# Editing a minibinder against a putative endonuclease

The target was a putative endonuclease from Alphaproteobacteria.

Target sequence: MAGYTYIITNRKNGALYTGVTSEMSRRALEHRDGAGSKFAAKYGLYRLVYVEFHDEIDNAILREKRIKKWRRAWKIALIEESNPNWRDLFYELNC

Starting binder sequence: EDLDEMVDDIDQFVDEKFPGYEDAFIDMWTEDDKLIVAVFAGNSKYGSFKLPFKQIELPLDASSDEVKEAVEKAMDELVELLKQ

The two are predicted to dock like this:
Amino acid sequence: MAGYTYIITNRKNGALYTGVTSEMSRRALEHRDGAGSKFAAKYGLYRLVYVEFHDEIDNAILREKRIKKWRRAWKIALIEESNPNWRDLFYELNC
Amino acid sequence: EDLDEMVDDIDQFVDEKFPGYEDAFIDMWTEDDKLIVAVFAGNSKYGSFKLPFKQIELPLDASSDEVKEAVEKAMDELVELLKQ
Repeated sequence: MAGYTYIITNRKNGALYTGVTSEMSRRALEHRDGAGSKFAAKYGLYRLVYVEFHDEIDNAILREKRIKKWRRAWKIALIEESNPNWRDLFYELNC
Repeated sequence: EDLDEMVDDIDQFVDEKFPGYEDAFIDMWTEDDKLIVAVFAGNSKYGSFKLPFKQIELPLDASSDEVKEAVEKAMDELVELLKQ
């Protein structure tokens, strides 16, 4: 089963949260937000700035745990390597 | 001296004060002569995208104890939100 390691933020150089999911499509993410959308809209992060695919979700989980412990500067460098303008990748997911 | 050392100290404080919030996480940086602290109260019930979040702005010269007090207050508020 495939998995995705990702980073979300509220703005460029803002708060950074690292996560993992088995589904990284616009429809799947909208479905997850719908289950708690009112709460998440008020208090959650939402800009997807980094996504990394893994053929096996266990590797995505391991990667997520490693990145979560990284220094902030290293997380920023990782984001800017592929996404220097901190675009919201949610809208670039094929839909 | 080092924000990374202060983050580690605050993270340990949160782990001790809020057992059962294993996904709780602190992000901290300086911006515009302010100390910015982001507090995430992780919970497996909500999934990654829906983690409750608060951002705190403190003076650059805030002590470790002042940061801990602000973070504790933020965690109390986030925990209360998670109960809703």

All structures and binding outcomes described here were computed by a predictive model, not measured.

## The binder's sheet and helices

The first design carried Gln55→Pro/Leu78→Gln and ranked far worse than the starting baseline. The model could not place it with confidence. Gln55, on the binder's third strand, had only grazed target Asn10 and Arg11, and Leu78, on its second helix, had made no consistent contact. The interface therefore explained little, though a polar residue at 78 may have unsettled the fold.

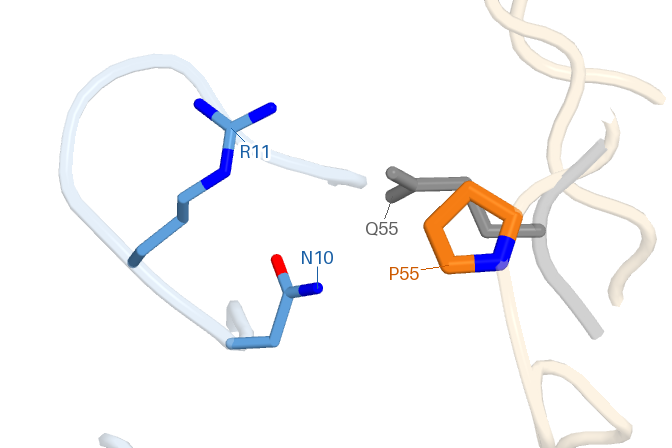
Gln55→Pro on the earlier pose, with the old side chain gray, the new one orange, and target Asn10 and Arg11 blue. Only one of the repeated predictions is pictured each time, with dashes for its possible hydrogen bonds; some don't hold up in repeat predictions, and the text doesn't count them.

Asp4→Gln/Phe40→His/Ser48→Thr was predicted to bind more weakly. On the first helix, neutral Gln4 still touched target Arg71 but could not form a salt bridge. Phe40, on the second strand, had covered target Ala15, Tyr17 and Leu45, whereas the smaller, more polar histidine kept only Tyr17. These losses probably outweighed a new backbone hydrogen bond from Thr48 to target Tyr6.

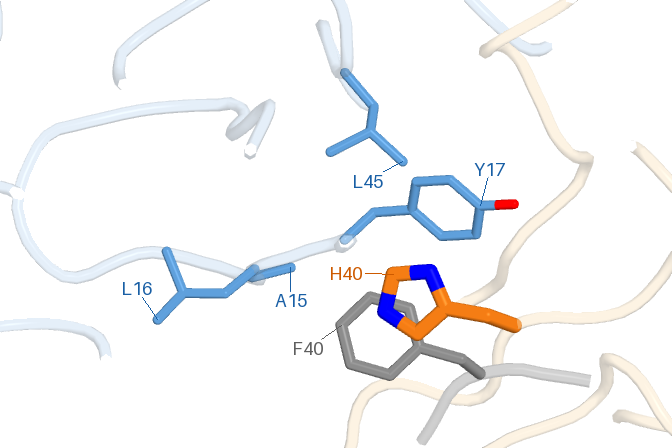
Phe40→His beside target Ala15, Leu16, Tyr17 and Leu45.

Phe53→Met/Gln55→Pro, both on the third strand, ranked worse. The Phe53 ring had rested among target Asn10, Ala15, Tyr43 and Leu45, and methionine retained only Tyr43. The binder shifted, and its Phe40 and Phe49 lost packing too, suggesting that a flexible chain anchored this strand less well.

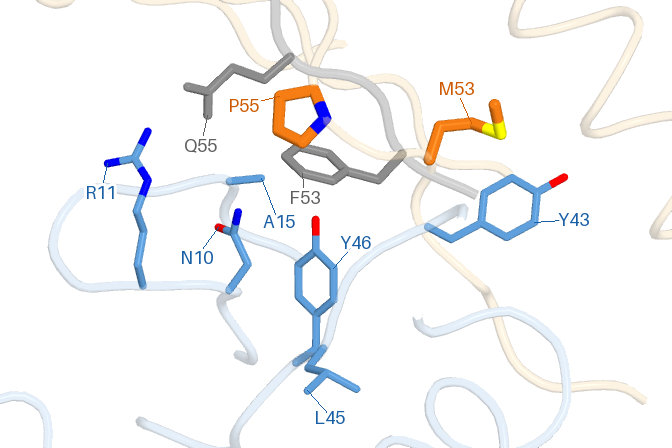
Phe53→Met/Gln55→Pro near target Asn10, Ala15, Tyr43, Leu45 and Tyr46.

With Asp27→Ile/Phe53→Leu, the model found binding much less likely and gave no reliable pose. Asp27, on the first strand, had formed a salt bridge with target Arg72 and a hydrogen bond to the backbone of target Leu16. An isoleucine side chain can do neither, but its effect could not be separated from losing the ring at 53.

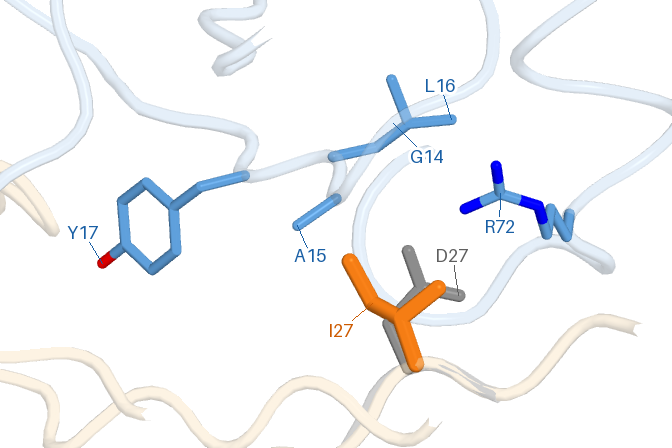
Asp27→Ile on the earlier pose, near target Leu16 and Arg72.

Asp4→Glu/Trp29→Asn was predicted to impair binding severely, leaving the placement uncertain. Glutamate preserved the charge facing target Arg71. Asparagine, however, replaced a broad first-strand ring that had lain against target Gly14, Ala15 and Arg72, so lost packing was a plausible contributor.

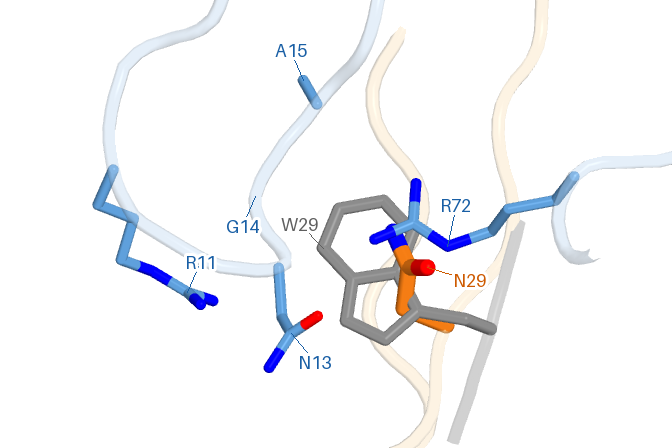
Trp29→Asn on the earlier pose, near target Gly14, Ala15 and Arg72.

Glu31→Asp/Phe53→Tyr/Leu81→Val also ranked far worse, with no dependable complex. Each edit altered a contact: aspartate shortened the acid that had reached target Arg11, tyrosine added a hydroxyl to a packed ring, and valine trimmed a side chain that had met target Phe39 and Tyr43. Any of these modest changes could have mattered.

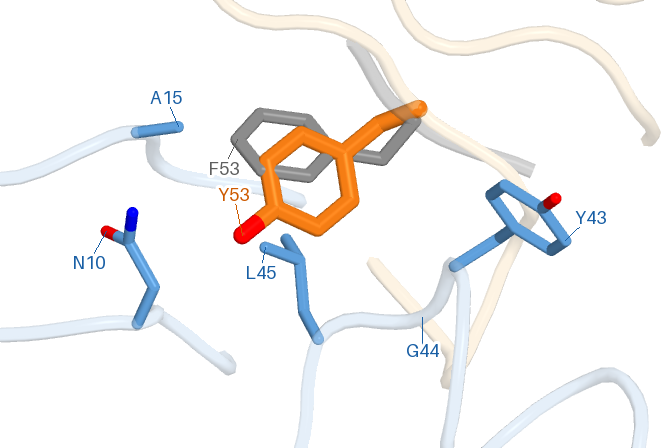
Phe53→Tyr on the earlier pose, among target Asn10, Ala15, Tyr43 and Leu45.

For Asp4→Glu/Ala38→Glu/Phe53→Leu, predicted binding was much weaker and the pose unresolved. Ala38, on the second strand, had just brushed target Ala15. Glutamate there may have pushed bulk and charge toward a nonpolar patch, while leucine removed the aromatic face that position 53 had offered the same patch.

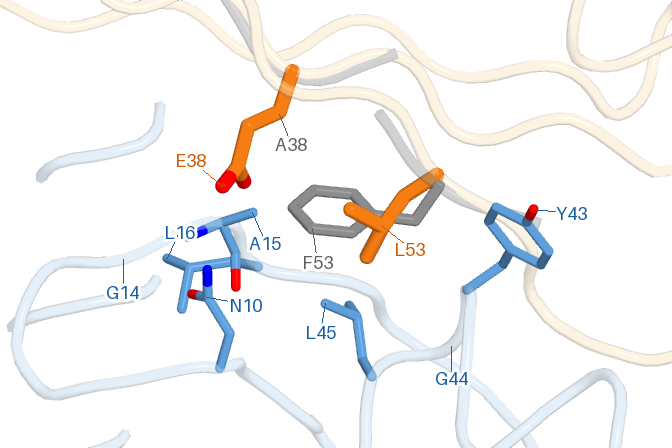
Ala38→Glu/Phe53→Leu on the earlier pose, near target Ala15, Tyr43 and Leu45.

## The third strand and its neighbors

Ser48→Leu/Lys50→Asn ranked about level with the baseline, still the starting design, and was not kept. Leu48 gained packing against target Tyr6 and Leu29, while Asn50 gave up the lysine's contacts with target Asp33 and Ala40, perhaps an even trade. The backbone hydrogen bond between binder Phe53 and target Tyr43 also disappeared, so it seemed dispensable.

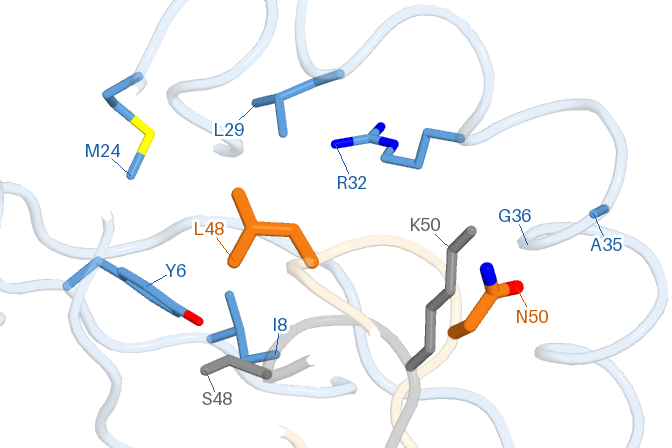
Ser48→Leu/Lys50→Asn near target Tyr6, Leu29, Ala35 and Gly36.

Phe40→Trp/Ser48→Tyr/Phe49→Gln left predicted binding essentially unchanged and was set aside. Gln49 lost the phenylalanine's hydrophobic contacts, but neighboring Tyr48 took over target Tyr6 and Ile8, which may have compensated. Trp40 kept an aromatic ring against target Ala15 and Tyr17, exchanging Leu45 for Leu16.

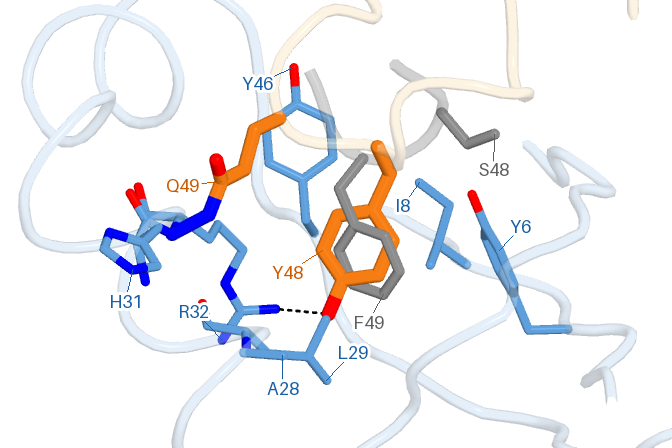
Ser48→Tyr/Phe49→Gln near target Tyr6, Ile8, Leu29 and Arg32.

Trp29→Gln/Lys50→Asp/Phe53→Val was far less likely to bind, by the model, which settled on no clear arrangement. The design removed both the Trp29 and Phe53 rings and put an acid where lysine had touched target Asp33. Lost packing and charge repulsion were both possible causes.

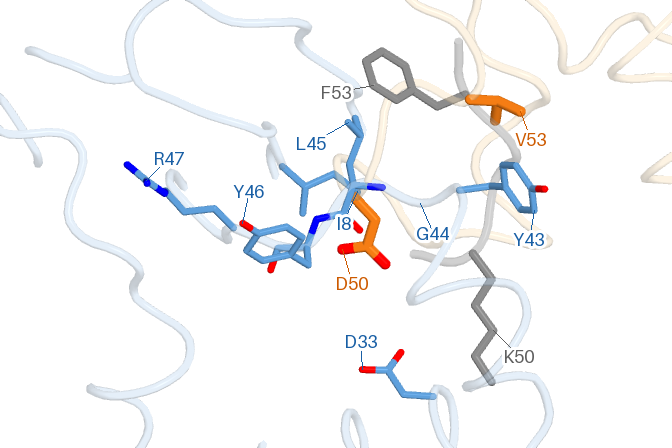
Lys50→Asp/Phe53→Val on the earlier pose, near target Asp33, Tyr43 and Leu45.

Phe25→Tyr/Leu51→Ala made little difference to the ranking, and the baseline stood. On the first strand, Tyr25 turned a glancing contact into packing with target Tyr17 and Lys68, plus hydrogen bonds to target Lys75 and the Leu16 backbone. Ala51 still met target Tyr17, but its third-strand neighbors lost contacts, possibly cancelling the gain.

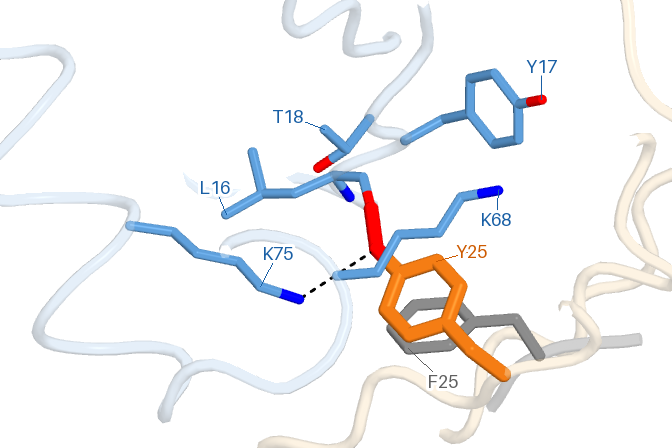
Phe25→Tyr among target Leu16, Tyr17, Lys68 and Lys75.

Lys50→Ile/Leu81→Met was predicted to bind about as tightly as the baseline and was not retained. Ile50 traded a hydrogen bond to the backbone of target Asp33 for nonpolar contact with Gly36 and Phe39, while Met81 kept target Tyr43. Position 50 apparently did not need a positive charge.

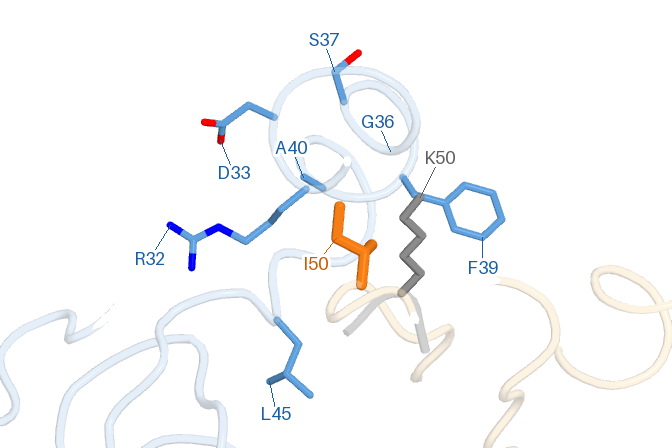
Lys50→Ile beside target Asp33, Gly36, Phe39 and Ala40.

## The sheet around target Tyr17

Met28→Glu/Phe40→Trp/Leu82→Tyr ranked far worse and yielded no trustworthy pose. Met28 and Leu82 had only skimmed target Arg72 and Phe39, respectively. Since Trp40 had been tolerated in another combination, a charge on the first strand or extra bulk on the second helix may have disrupted the binder's own packing.

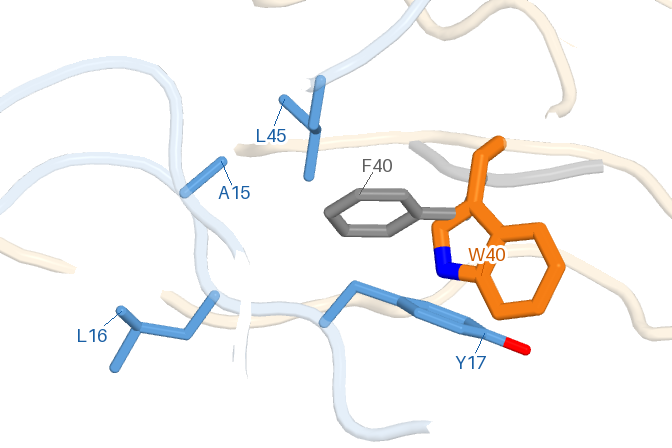
Phe40→Trp on the earlier pose, beside target Ala15, Leu16, Tyr17 and Leu45.

Phe25→Gln/Ser48→Glu/Gln55→Pro was predicted to bind more tightly and became the baseline. Where Phe25 had hardly engaged, Gln25 lay against target Tyr17, Thr18 and Lys68 and hydrogen-bonded to the Thr18 backbone. The pose shifted, with Glu48 and Pro55 making only light contact. A slender amide reaching a backbone partner was an attractive explanation, although no design isolated it. Pro55 was evidently acceptable in this setting.

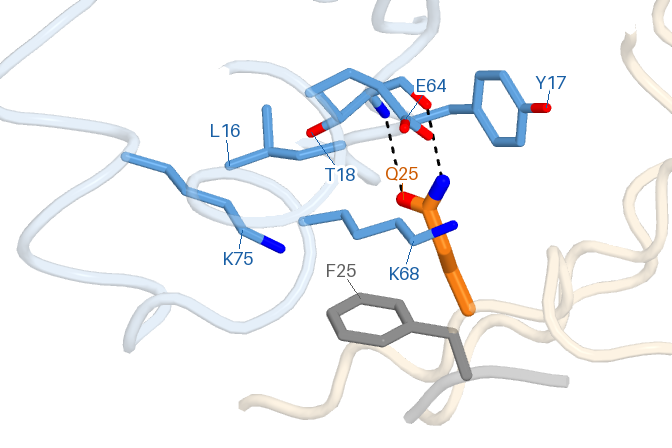
Phe25→Gln among target Tyr17, Thr18, Glu64 and Lys68.

On that baseline, Met28→Arg/Leu51→Tyr was predicted to impair binding. Arg28 remained marginal, while Tyr51 added target Ile8 and His31 to the leucine's contacts with Tyr17 and Leu45. The binder moved, however, and its Asp4 and Asp8 lost polar bonds to target Arg71. The larger ring may have gained local packing at the expense of the overall fit.

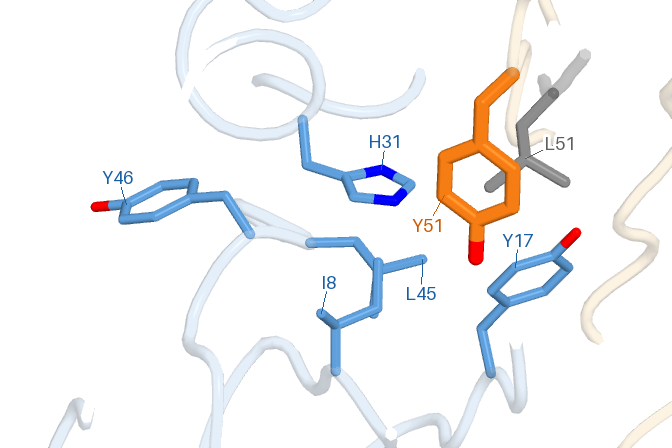
Leu51→Tyr among target Ile8, Tyr17, His31 and Leu45.

## The loops and the edge near target Phe39

Tyr46→His/Glu48→Arg ranked about the same and was not carried forward. In the loop before the third strand, His46 lost the tyrosine's contact with target Ile61. Position 48 only grazed target Arg32 with either charge, which may explain why the reversal was tolerated.

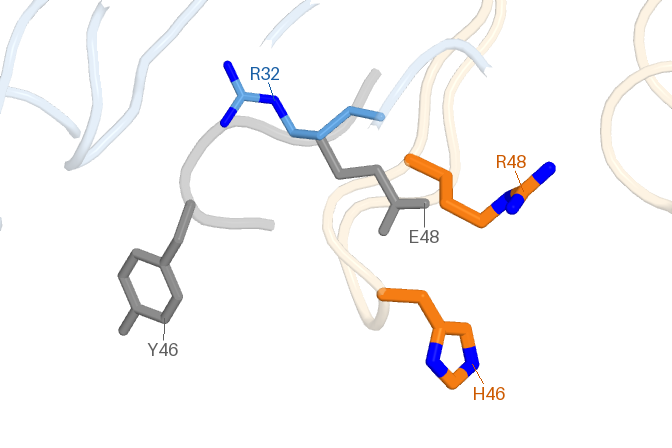
Tyr46→His/Glu48→Arg near target Arg32, with the old binder laid onto the new pose.

Pro19→Ser/Pro52→Leu was more likely to bind, by the model, and both edits were kept. Loop residue 19 had no lasting target contact before or after, and Leu52 gave up the proline's packing with target Phe39 for a light touch on Ser37. As the pose shifted, first-helix Asp11 and Asp15 formed salt bridges with target Lys69. Removing the prolines may have let the backbone settle differently, making the benefit indirect.

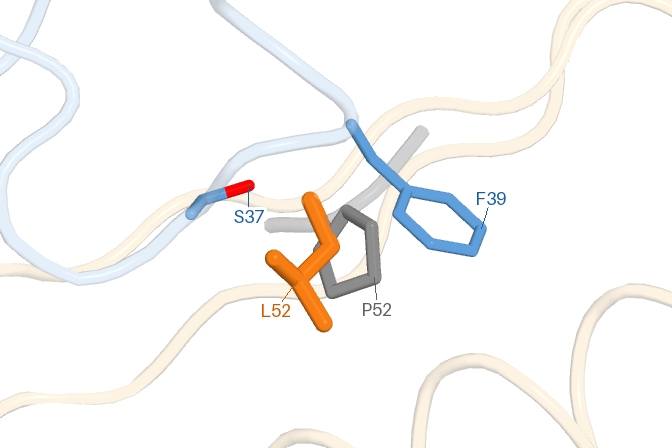
Pro52→Leu near target Ser37 and Phe39.

Met6→Gln/Leu81→Ile was predicted to improve binding further and became the baseline. Position 6, on the first helix, made no regular target contact in either form. On the second helix, both position 81 and Glu77 lost their packing against target Phe39. The contacts did not explain this gain.

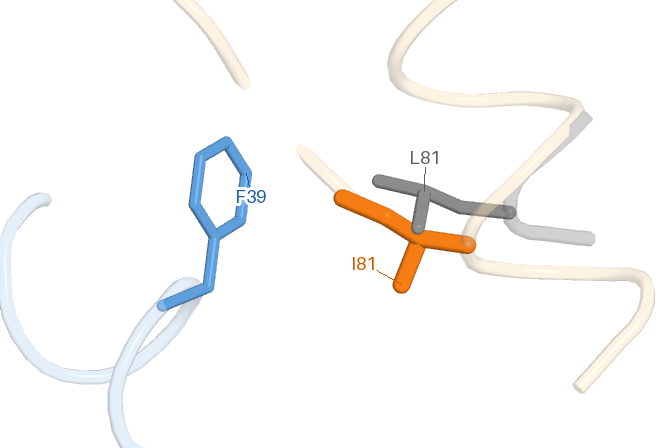
Leu81→Ile and target Phe39.

Phe53→Met/Lys54→Glu ranked worse and was dropped. Met53 made a backbone hydrogen bond to target Tyr43 and touched Tyr46, but lost the ring's packing with target Ala15, Tyr43 and Leu45. Glu54 scarcely reached the target. As with the earlier methionine, the pose shifted and binder Phe40 left target Leu45, again suggesting an anchoring role for Phe53.

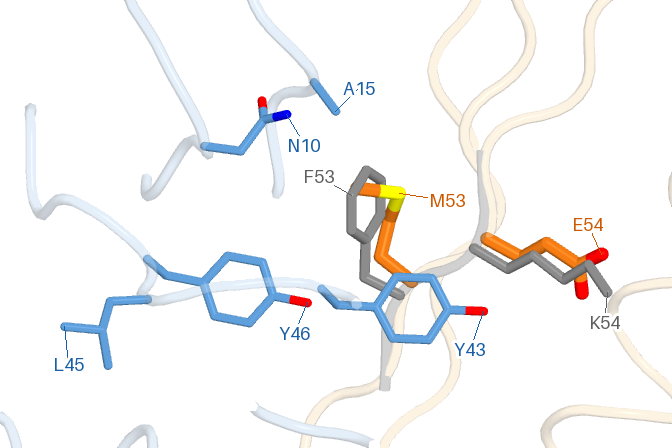
Phe53→Met/Lys54→Glu near target Ala15, Tyr43, Leu45 and Tyr46.

## The whole interface

The best design carried Met6→Gln/Pro19→Ser/Phe25→Gln/Ser48→Glu/Pro52→Leu/Gln55→Pro/Leu81→Ile. It ranked far better than the start, and its interface was confidently predicted.

Final binder sequence: EDLDEQVDDIDQFVDEKFSGYEDAQIDMWTEDDKLIVAVFAGNSKYGEFKLLFKPIELPLDASSDEVKEAVEKAMDELVEILKQ

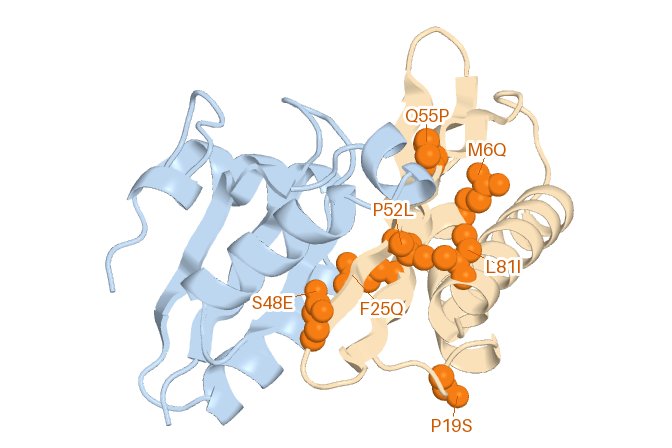
The final complex, with the target pale blue, the binder pale orange, and side chains that differ from the start as orange spheres.

The predictions favored a hydrophobic sheet face over the target's Ala15, Tyr17, Tyr43 and Leu45. On the binder, that meant tryptophan at 29, a large nonpolar ring at 40, a modest aliphatic side chain at 51 and phenylalanine at 53. Every design that replaced Trp29 or Phe53 ranked worse or far worse, although each also carried other edits.

Around this patch, the model favored acids facing the target's basic residues: binder Asp4 and Asp8 toward Arg71, Asp11 and Asp15 toward Lys69, Asp27 toward Arg72, and Glu31 toward Arg11. Binder Gln25 and Asp27 added hydrogen bonds to the target backbone at Thr18 and Leu16, while binder positions 48 to 50 accepted varied chemistry.

With the caution that edits always came in groups, the predictions argued against removing the rings at 29 and 53, neutralizing the acids at 4 and 27, enlarging residue 51, or putting charged or polar groups at the binder's nonpolar positions 28, 38, 40 and 78.